# Redesigning a nanobody against a carrier domain, swap by swap

The target is a carrier domain-containing protein from a Planctomycetota bacterium: MSQAIPDVVYAALAAQLGIPAADLVRRQDDGLDRLGLDSHGLMRVLLDVERALGLPSLDLDDAALESPATLVAGVAAVARGP

The starting binder is this nanobody, numbered sequentially along its chain: QVQLVESGGGLVQAGGSLRLSCAASGSDISRNPMGWYRQAPGKQRELVAAIITRSTIRYADSVKGRFTLSRDNAKNTVYLQMNSLKPEDTAVYYCNVFTRGDYWGQGTQVTVSS

A model of the two together, with the target as the first chain:
Amino acid sequence: MSQAIPDVVYAALAAQLGIPAADLVRRQDDGLDRLGLDSHGLMRVLLDVERALGLPSLDLDDAALESPATLVAGVAAVARGP
Amino acid sequence: QVQLVESGGGLVQAGGSLRLSCAASGSDISRNPMGWYRQAPGKQRELVAAIITRSTIRYADSVKGRFTLSRDNAKNTVYLQMNSLKPEDTAVYYCNVFTRGDYWGQGTQVTVSS
């Protein structure tokens, strides 16, 4: 059973931040750094999302890594693939 | 599976430069996030520089403009060029690669004398 991309991303963020996924959805435009996600945690989130979605790697630029919303959009774009 | 070997550390005077290398074996790390961390005596380990994705490299504020992270995929190696070194950069520097597991090297000592 596959999960929707936003669900996967928010679950990974919630695990790293200790913040319920519903709260992160409400704060989806807040900077990831303001939510308390450092670069180490971000690398863990990306690995977890990559694994959950079965992707070979997530090649996201800095713009995609700004907020929960931009991260969801960036992951969705990679998952659509070629 | 992945083995990481850091090298390039040593003793250098303030204002000097060093280049650290992290050579990986056992797996191709060209698509994996990686970071350089450091730990000074009596302090917690801190992230210095990281390849978050192939398109995104980030630096700690304390080293921005002085340190440059790069990757040579043909050699399965990442480098940290450290310029304008300061005594506060003195630490053991560790390479870390994010794969299925969390792989760390054994560290390389950098000592910056005034």

Every structure and every change in binding described here comes from computation, and none has been measured.

## 1. Positions 54 and 55

True or false: swapping the binder's arginine 54 to glutamate and serine 55 to tyrosine weakens binding?

True: predicted binding falls far below the starting design, our first reference. In this part of CDR2, Arg54 forms a salt bridge with the target's Asp59, while Ser55 hydrogen-bonds to that aspartate and rests against Asp61. The variant cannot be placed reliably on the target. Glutamate may be repelled by this acidic loop and tyrosine may crowd it, but their effects cannot be separated.

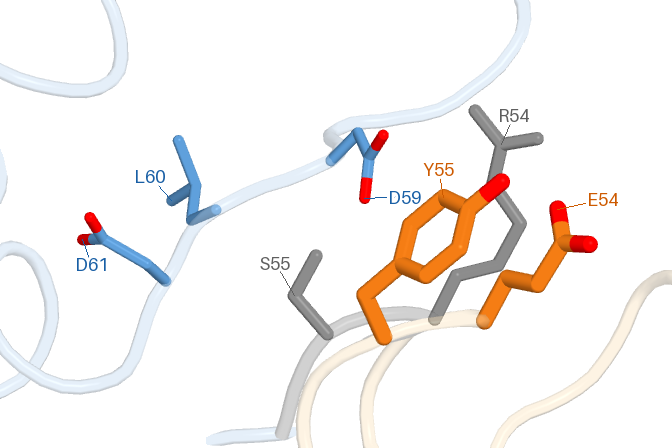
Arginine 54 to glutamate and serine 55 to tyrosine near the target's Asp59, Leu60 and Asp61, with old side chains gray, new ones orange and target residues blue. Here and below, any dashes link polar atoms that lie close in one sampled model; the text goes by what most predictions agree on, which may be fewer bonds.

## 2. Positions 55 and 56

Can I swap serine 55 to methionine and threonine 56 to lysine without losing binding?

No, binding is expected to drop sharply. The binder's Thr56 hydrogen-bonds to the target's backbone at Leu60 and Asp62 and packs against Leu65. With it and Ser55 replaced, no convincing complex emerges. Lysine might seem suited to an acidic loop, but two long side chains may not fit where short ones sat.

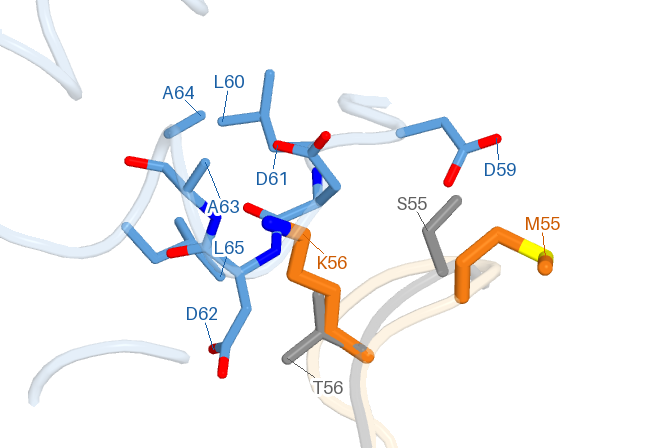
Serine 55 to methionine and threonine 56 to lysine, laid onto the earlier design's pose beside target residues Asp59 through Leu65.

## 3. Positions 53 and 58

What happens if we swap threonine 53 to asparagine and arginine 58 to aspartate?

Predicted binding decreases steeply. The binder's Thr53 nestles against the target's Asp59 and Leu60 and hydrogen-bonds to the Leu60 backbone, while binder Arg58 pairs with the target's Asp62. The variant's position is uncertain. Turning a salt bridge into two neighboring negative charges is a plausible cause, though asparagine could also contribute.

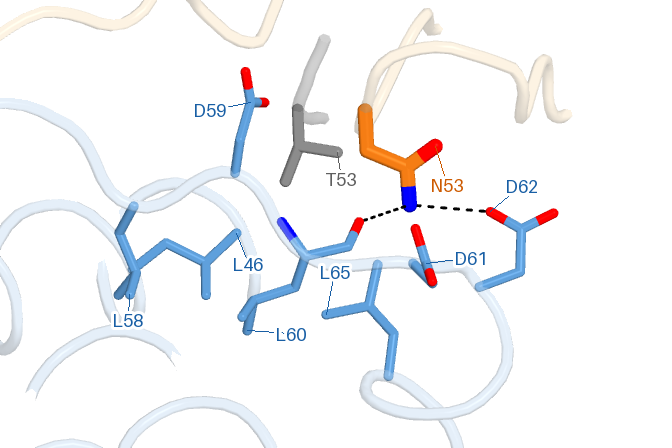
Threonine 53 to asparagine, with target residues including Leu46, Asp59 and Leu60.

## 4. Position 58

How should arginine 58 to asparagine, on its own, compare with the reference?

It is likely to be severely impaired, and the model finds no dependable way to dock it. Asparagine is shorter and neutral, so it cannot reproduce the salt bridge to the target's Asp62. Losing the arginine appears to be costly even without adding a repelling charge.

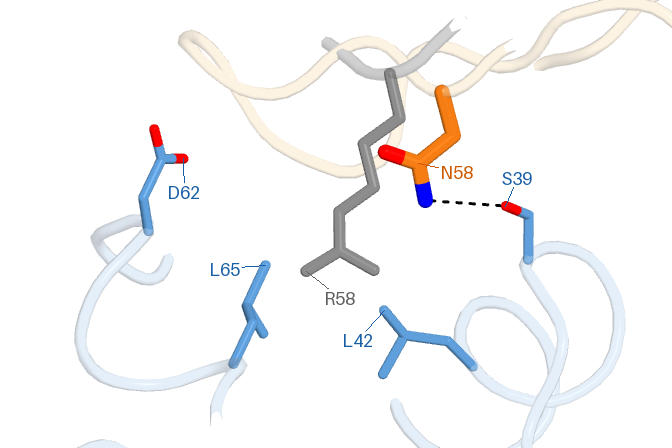
Arginine 58 to asparagine, with the target's Ser39, Leu42, Asp62 and Leu65.

## 5. Positions 56 and 101

True or false: threonine 56 to valine together with glycine 101 to phenylalanine makes a weaker binder?

False, it is predicted to be stronger. Valine keeps threonine's branched shape but has a methyl in place of the hydroxyl. It gives up the hydrogen bonds to the target's backbone and packs against Asp61, Asp62 and Leu65, suggesting that fit matters more than polarity here.

The binder's position 101, in CDR3, has no lasting contact before or after, though it could affect the loop's shape. Neither swap can claim the gain alone, and both enter the new reference.

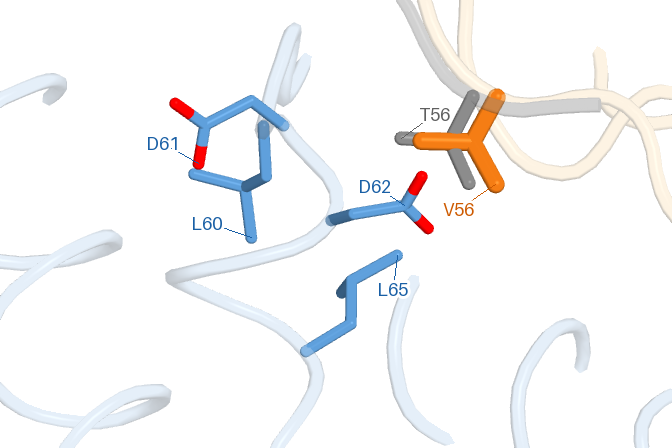
Threonine 56 to valine, with the target's Leu60, Asp61, Asp62 and Leu65.

## 6. Position 98

Can I order phenylalanine 98 to valine without worrying about binding?

Yes, in this background predicted binding holds about steady. Phe98, in CDR3, lies against His40, Met43 and Arg44 on a target helix. The smaller valine keeps only Met43 and Arg44, and the binder's Leu47 loses touch with the target's Ser39.

New hydrogen bonds may compensate: the backbone of binder Thr99 and Arg100 engages the target's Arg44, and binder Asp102 reaches His40. With no net gain, the reference keeps Phe98.

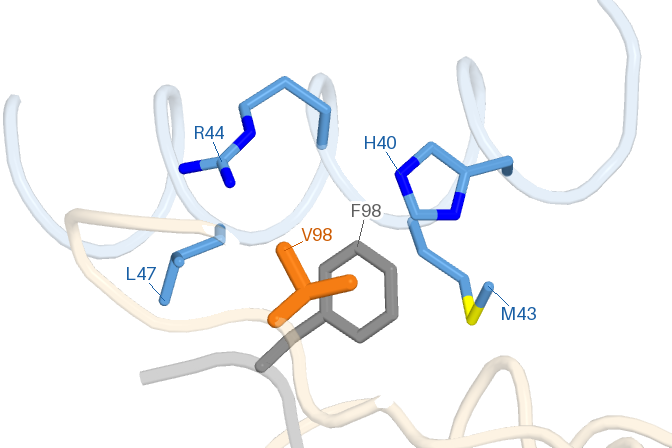
Phenylalanine 98 to valine, with the target's His40, Met43, Arg44 and Leu47.

## 7. Positions 98 and 101

Suppose we swap phenylalanine 98 to tyrosine and phenylalanine 101 to arginine: what happens?

Modelled binding decreases. Tyr98 leaves the target's His40 and Met43, packing instead on its Arg44 and Leu47 and hydrogen-bonding to Asp48. The binder's Tyr37 and Asp102 gain contacts with His40, but its Leu47 and Ala50 lose theirs with Ser39 and Met43, respectively.

The shifted ring may cover the helix less well. Arg101 makes no stable contact, yet an indirect effect remains possible. Neither swap is kept.

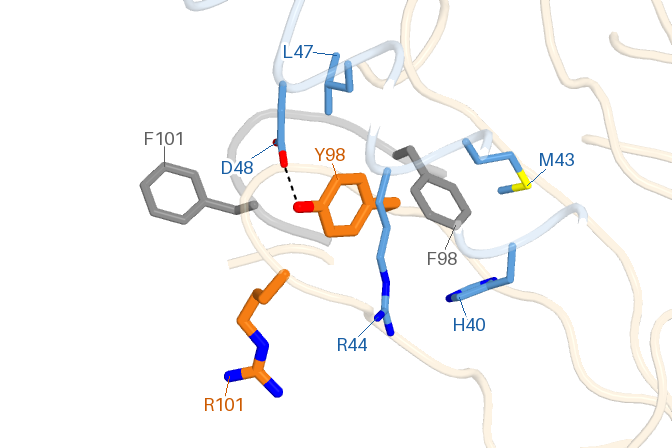
Phenylalanine 98 to tyrosine and phenylalanine 101 to arginine, with the target's His40, Met43, Arg44, Leu47 and Asp48.

## 8. Positions 31 and 55

What is the expected effect of arginine 31 to phenylalanine with serine 55 to proline?

Binding is likely far weaker than in the reference, and no trustworthy complex forms. The binder's Arg31, in CDR1, only grazes the target's Ser57, whereas binder Ser55 hydrogen-bonds to Asp59. Proline has neither a hydroxyl nor a backbone NH to donate, and it constrains the loop. That makes it the likelier culprit, though it is not tested alone.

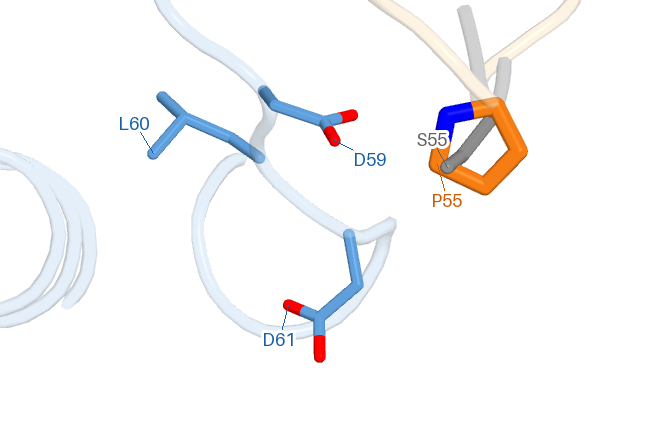
Serine 55 to proline, with the target's Asp59, Leu60 and Asp61.

## 9. Position 53

True or false: threonine 53 to valine weakens the binder?

True, and the predicted loss is large. Thr53 both packs on the target's Leu60 and hydrogen-bonds to its backbone. Valine only brushes the target's Leu46, Leu58 and Leu60, and the binder's Leu47 again separates from Ser39.

Since the shape hardly changes, the missing hydroxyl is the probable cause. The same substitution was part of an improvement at position 56, so each threonine needs judging in its own surroundings.

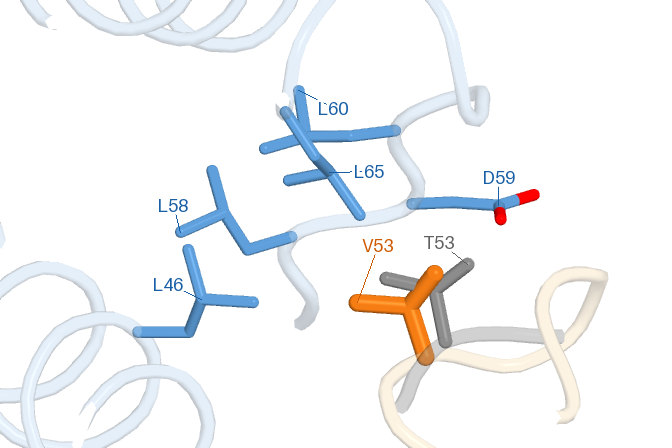
Threonine 53 to valine, with the target's Leu46, Leu58, Asp59, Leu60 and Leu65.

## 10. Positions 51 and 102

Is it safe for binding to swap isoleucine 51 to glutamine and aspartate 102 to glutamine?

Yes, the prediction is that binding improves. The binder's residue 51 skims the target's Met43 either way. Asp102 gives up a salt bridge with the target's Arg44, leaving Gln102 in faint contact with His40 and Arg44, and binder Ile52 loses contact with Ser39.

These contacts do not explain the gain, and neither swap is isolated. Both glutamines join the reference.

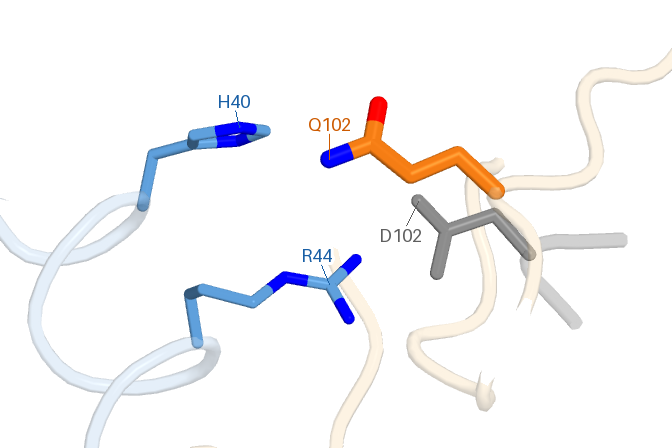
Aspartate 102 to glutamine, with the target's His40 and Arg44.

## 11. Positions 53 and 55

What happens to binding with threonine 53 to isoleucine and serine 55 to threonine?

It is computed to fall steeply, with no settled placement on the target. In the reference, both binder residues hydrogen-bond to the target's Leu60 backbone, and the Ser55 backbone also bonds to Asp59. Isoleucine lacks a hydroxyl, as valine did, which could be enough to explain the loss. Whether threonine alone would fit at 55 stays open.

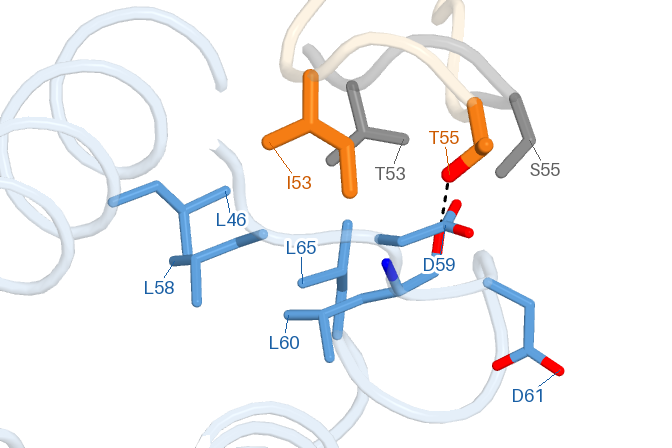
Threonine 53 to isoleucine and serine 55 to threonine, with target residues including Asp59, Leu60 and Asp61.

## 12. Position 98

How should phenylalanine 98 to valine compare with the reference now that it carries both glutamines?

It is likely to bind far more weakly. Valine again keeps the target's Met43 and Arg44 but loses His40. The binder's Gln102 gains a hydrogen bond to His40 and its Ile52 picks up Ser39, while its Leu47 leaves Ser39 and its Arg100 leaves the target's Arg51.

The backbone hydrogen bonds to Arg44 gained in design 6 are not gained here, which may explain the difference. A swap that looks neutral in one background can be costly in another.

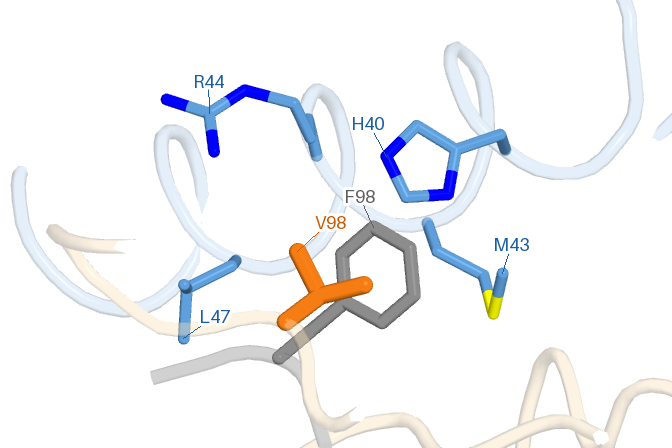
Phenylalanine 98 to valine, with the target's His40, Met43, Arg44 and Leu47.

## 13. Positions 98 and 102

True or false: phenylalanine 98 to tyrosine plus glutamine 102 to tyrosine weakens binding?

True, predicted binding is much weaker. Tyr98 stays on the target's His40 and Met43 and adds a hydrogen bond to His40, but it loses Arg44, against which the binder's Tyr102 now packs. These contacts look reasonable and do not account for so large a drop. Either tyrosine could be responsible.

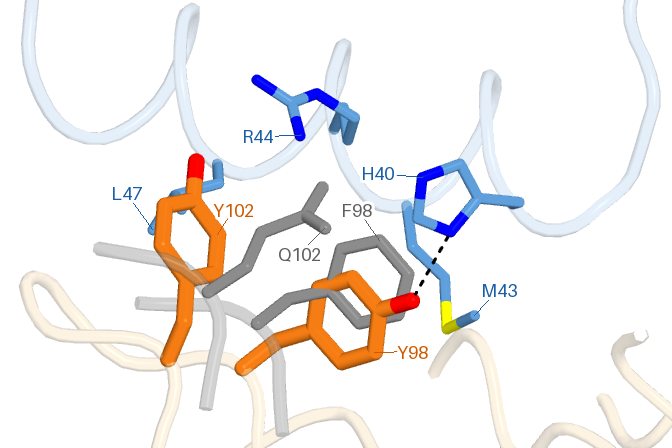
Phenylalanine 98 and glutamine 102 each swapped to tyrosine, with the target's His40, Met43, Arg44 and Leu47.

## 14. Position 58

Can I order arginine 58 to tyrosine and keep binding intact?

No, a large drop is expected, and the model cannot settle on a complex. Tyrosine offers bulk and a hydroxyl but no positive charge for the target's Asp62. Together with the asparagine result, this suggests that the salt bridge is what matters.

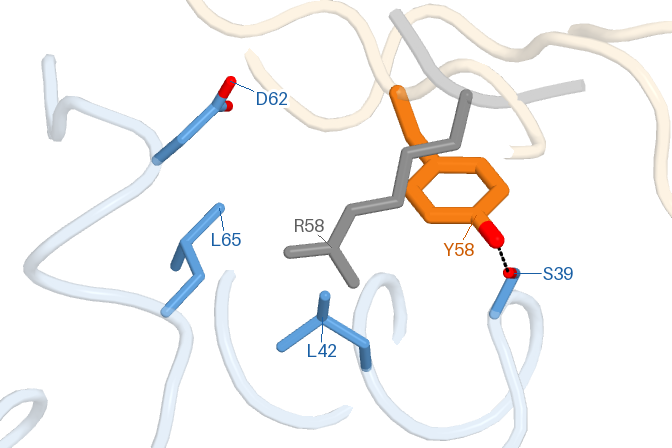
Arginine 58 to tyrosine, with the target's Ser39, Leu42, Asp62 and Leu65.

## 15. Position 33

What does proline 33 to serine do to binding?

Predicted binding increases. Both residues pack against the target's Met43 from CDR1, so the contacts offer no explanation. Removing proline's rigid ring may let the binder's backbone settle more comfortably. Ser33 is carried into the reference.

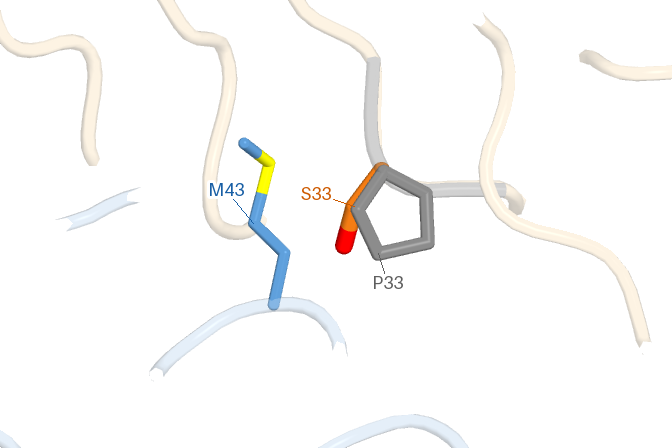
Proline 33 to serine, beside the target's Met43.

## 16. Positions 33 and 100

What should we expect from serine 33 to alanine with arginine 100 to serine?

Binding is likely comparable to the reference. Ala33 still packs on the target's Met43. The binder's Arg100 lies against the target's Arg51 despite their like charges, while Ser100 scarcely reaches it. Binder Arg31 also loses contact with the target's Ser57. Relief from repulsion may offset the lost packing, and the reference stays unchanged.

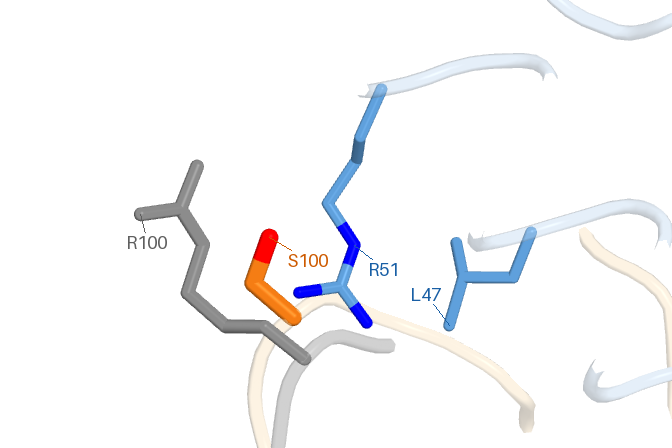
Arginine 100 to serine, with the target's Leu47 and Arg51.

## What this target wants

The best overall is design 15, which carries Ser33, Gln51, Val56, Phe101 and Gln102. It has a confidently modelled interface and is predicted to bind far better than the starting nanobody.

Its sequence is: QVQLVESGGGLVQAGGSLRLSCAASGSDISRNSMGWYRQAPGKQRELVAAQITRSVIRYADSVKGRFTLSRDNAKNTVYLQMNSLKPEDTAVYYCNVFTRFQYWGQGTQVTVSS

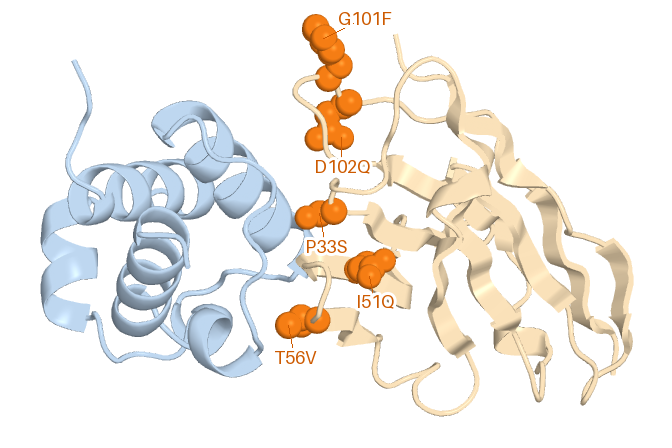
The whole final complex, with the target pale blue, the binder pale orange and side chains that differ from the start as orange spheres.

The predictions favor a CDR2 closely matched to the target's acidic stretch from Asp59 to Asp62. That means a hydroxyl on binder Thr53 for the Leu60 backbone, a small hydrogen-bonding Ser55 for Asp59, and a positive Arg58 for Asp62. Compact, nonpolar valine suits position 56, and Arg54 is best left beside Asp59, although neither position was varied alone.

On the target's helix, the predictions favor binder Phe98 spanning His40, Met43 and Arg44. Met43 is also covered by the binder's Ala50, Ile52 and residue 33, where a small side chain fares better than proline. The framework's Tyr37 and Leu47 contact His40 but were never varied. Binder positions 100 and 102 appear to manage without a charge.

The changes to avoid, on these predictions, are removing the hydroxyl at 53 or the charge at 58, putting bulk or proline at 55, and replacing the phenylalanine at 98. The evidence at 55 comes entirely from paired swaps, and the tolerance for valine at 98 depends on the rest of the binder.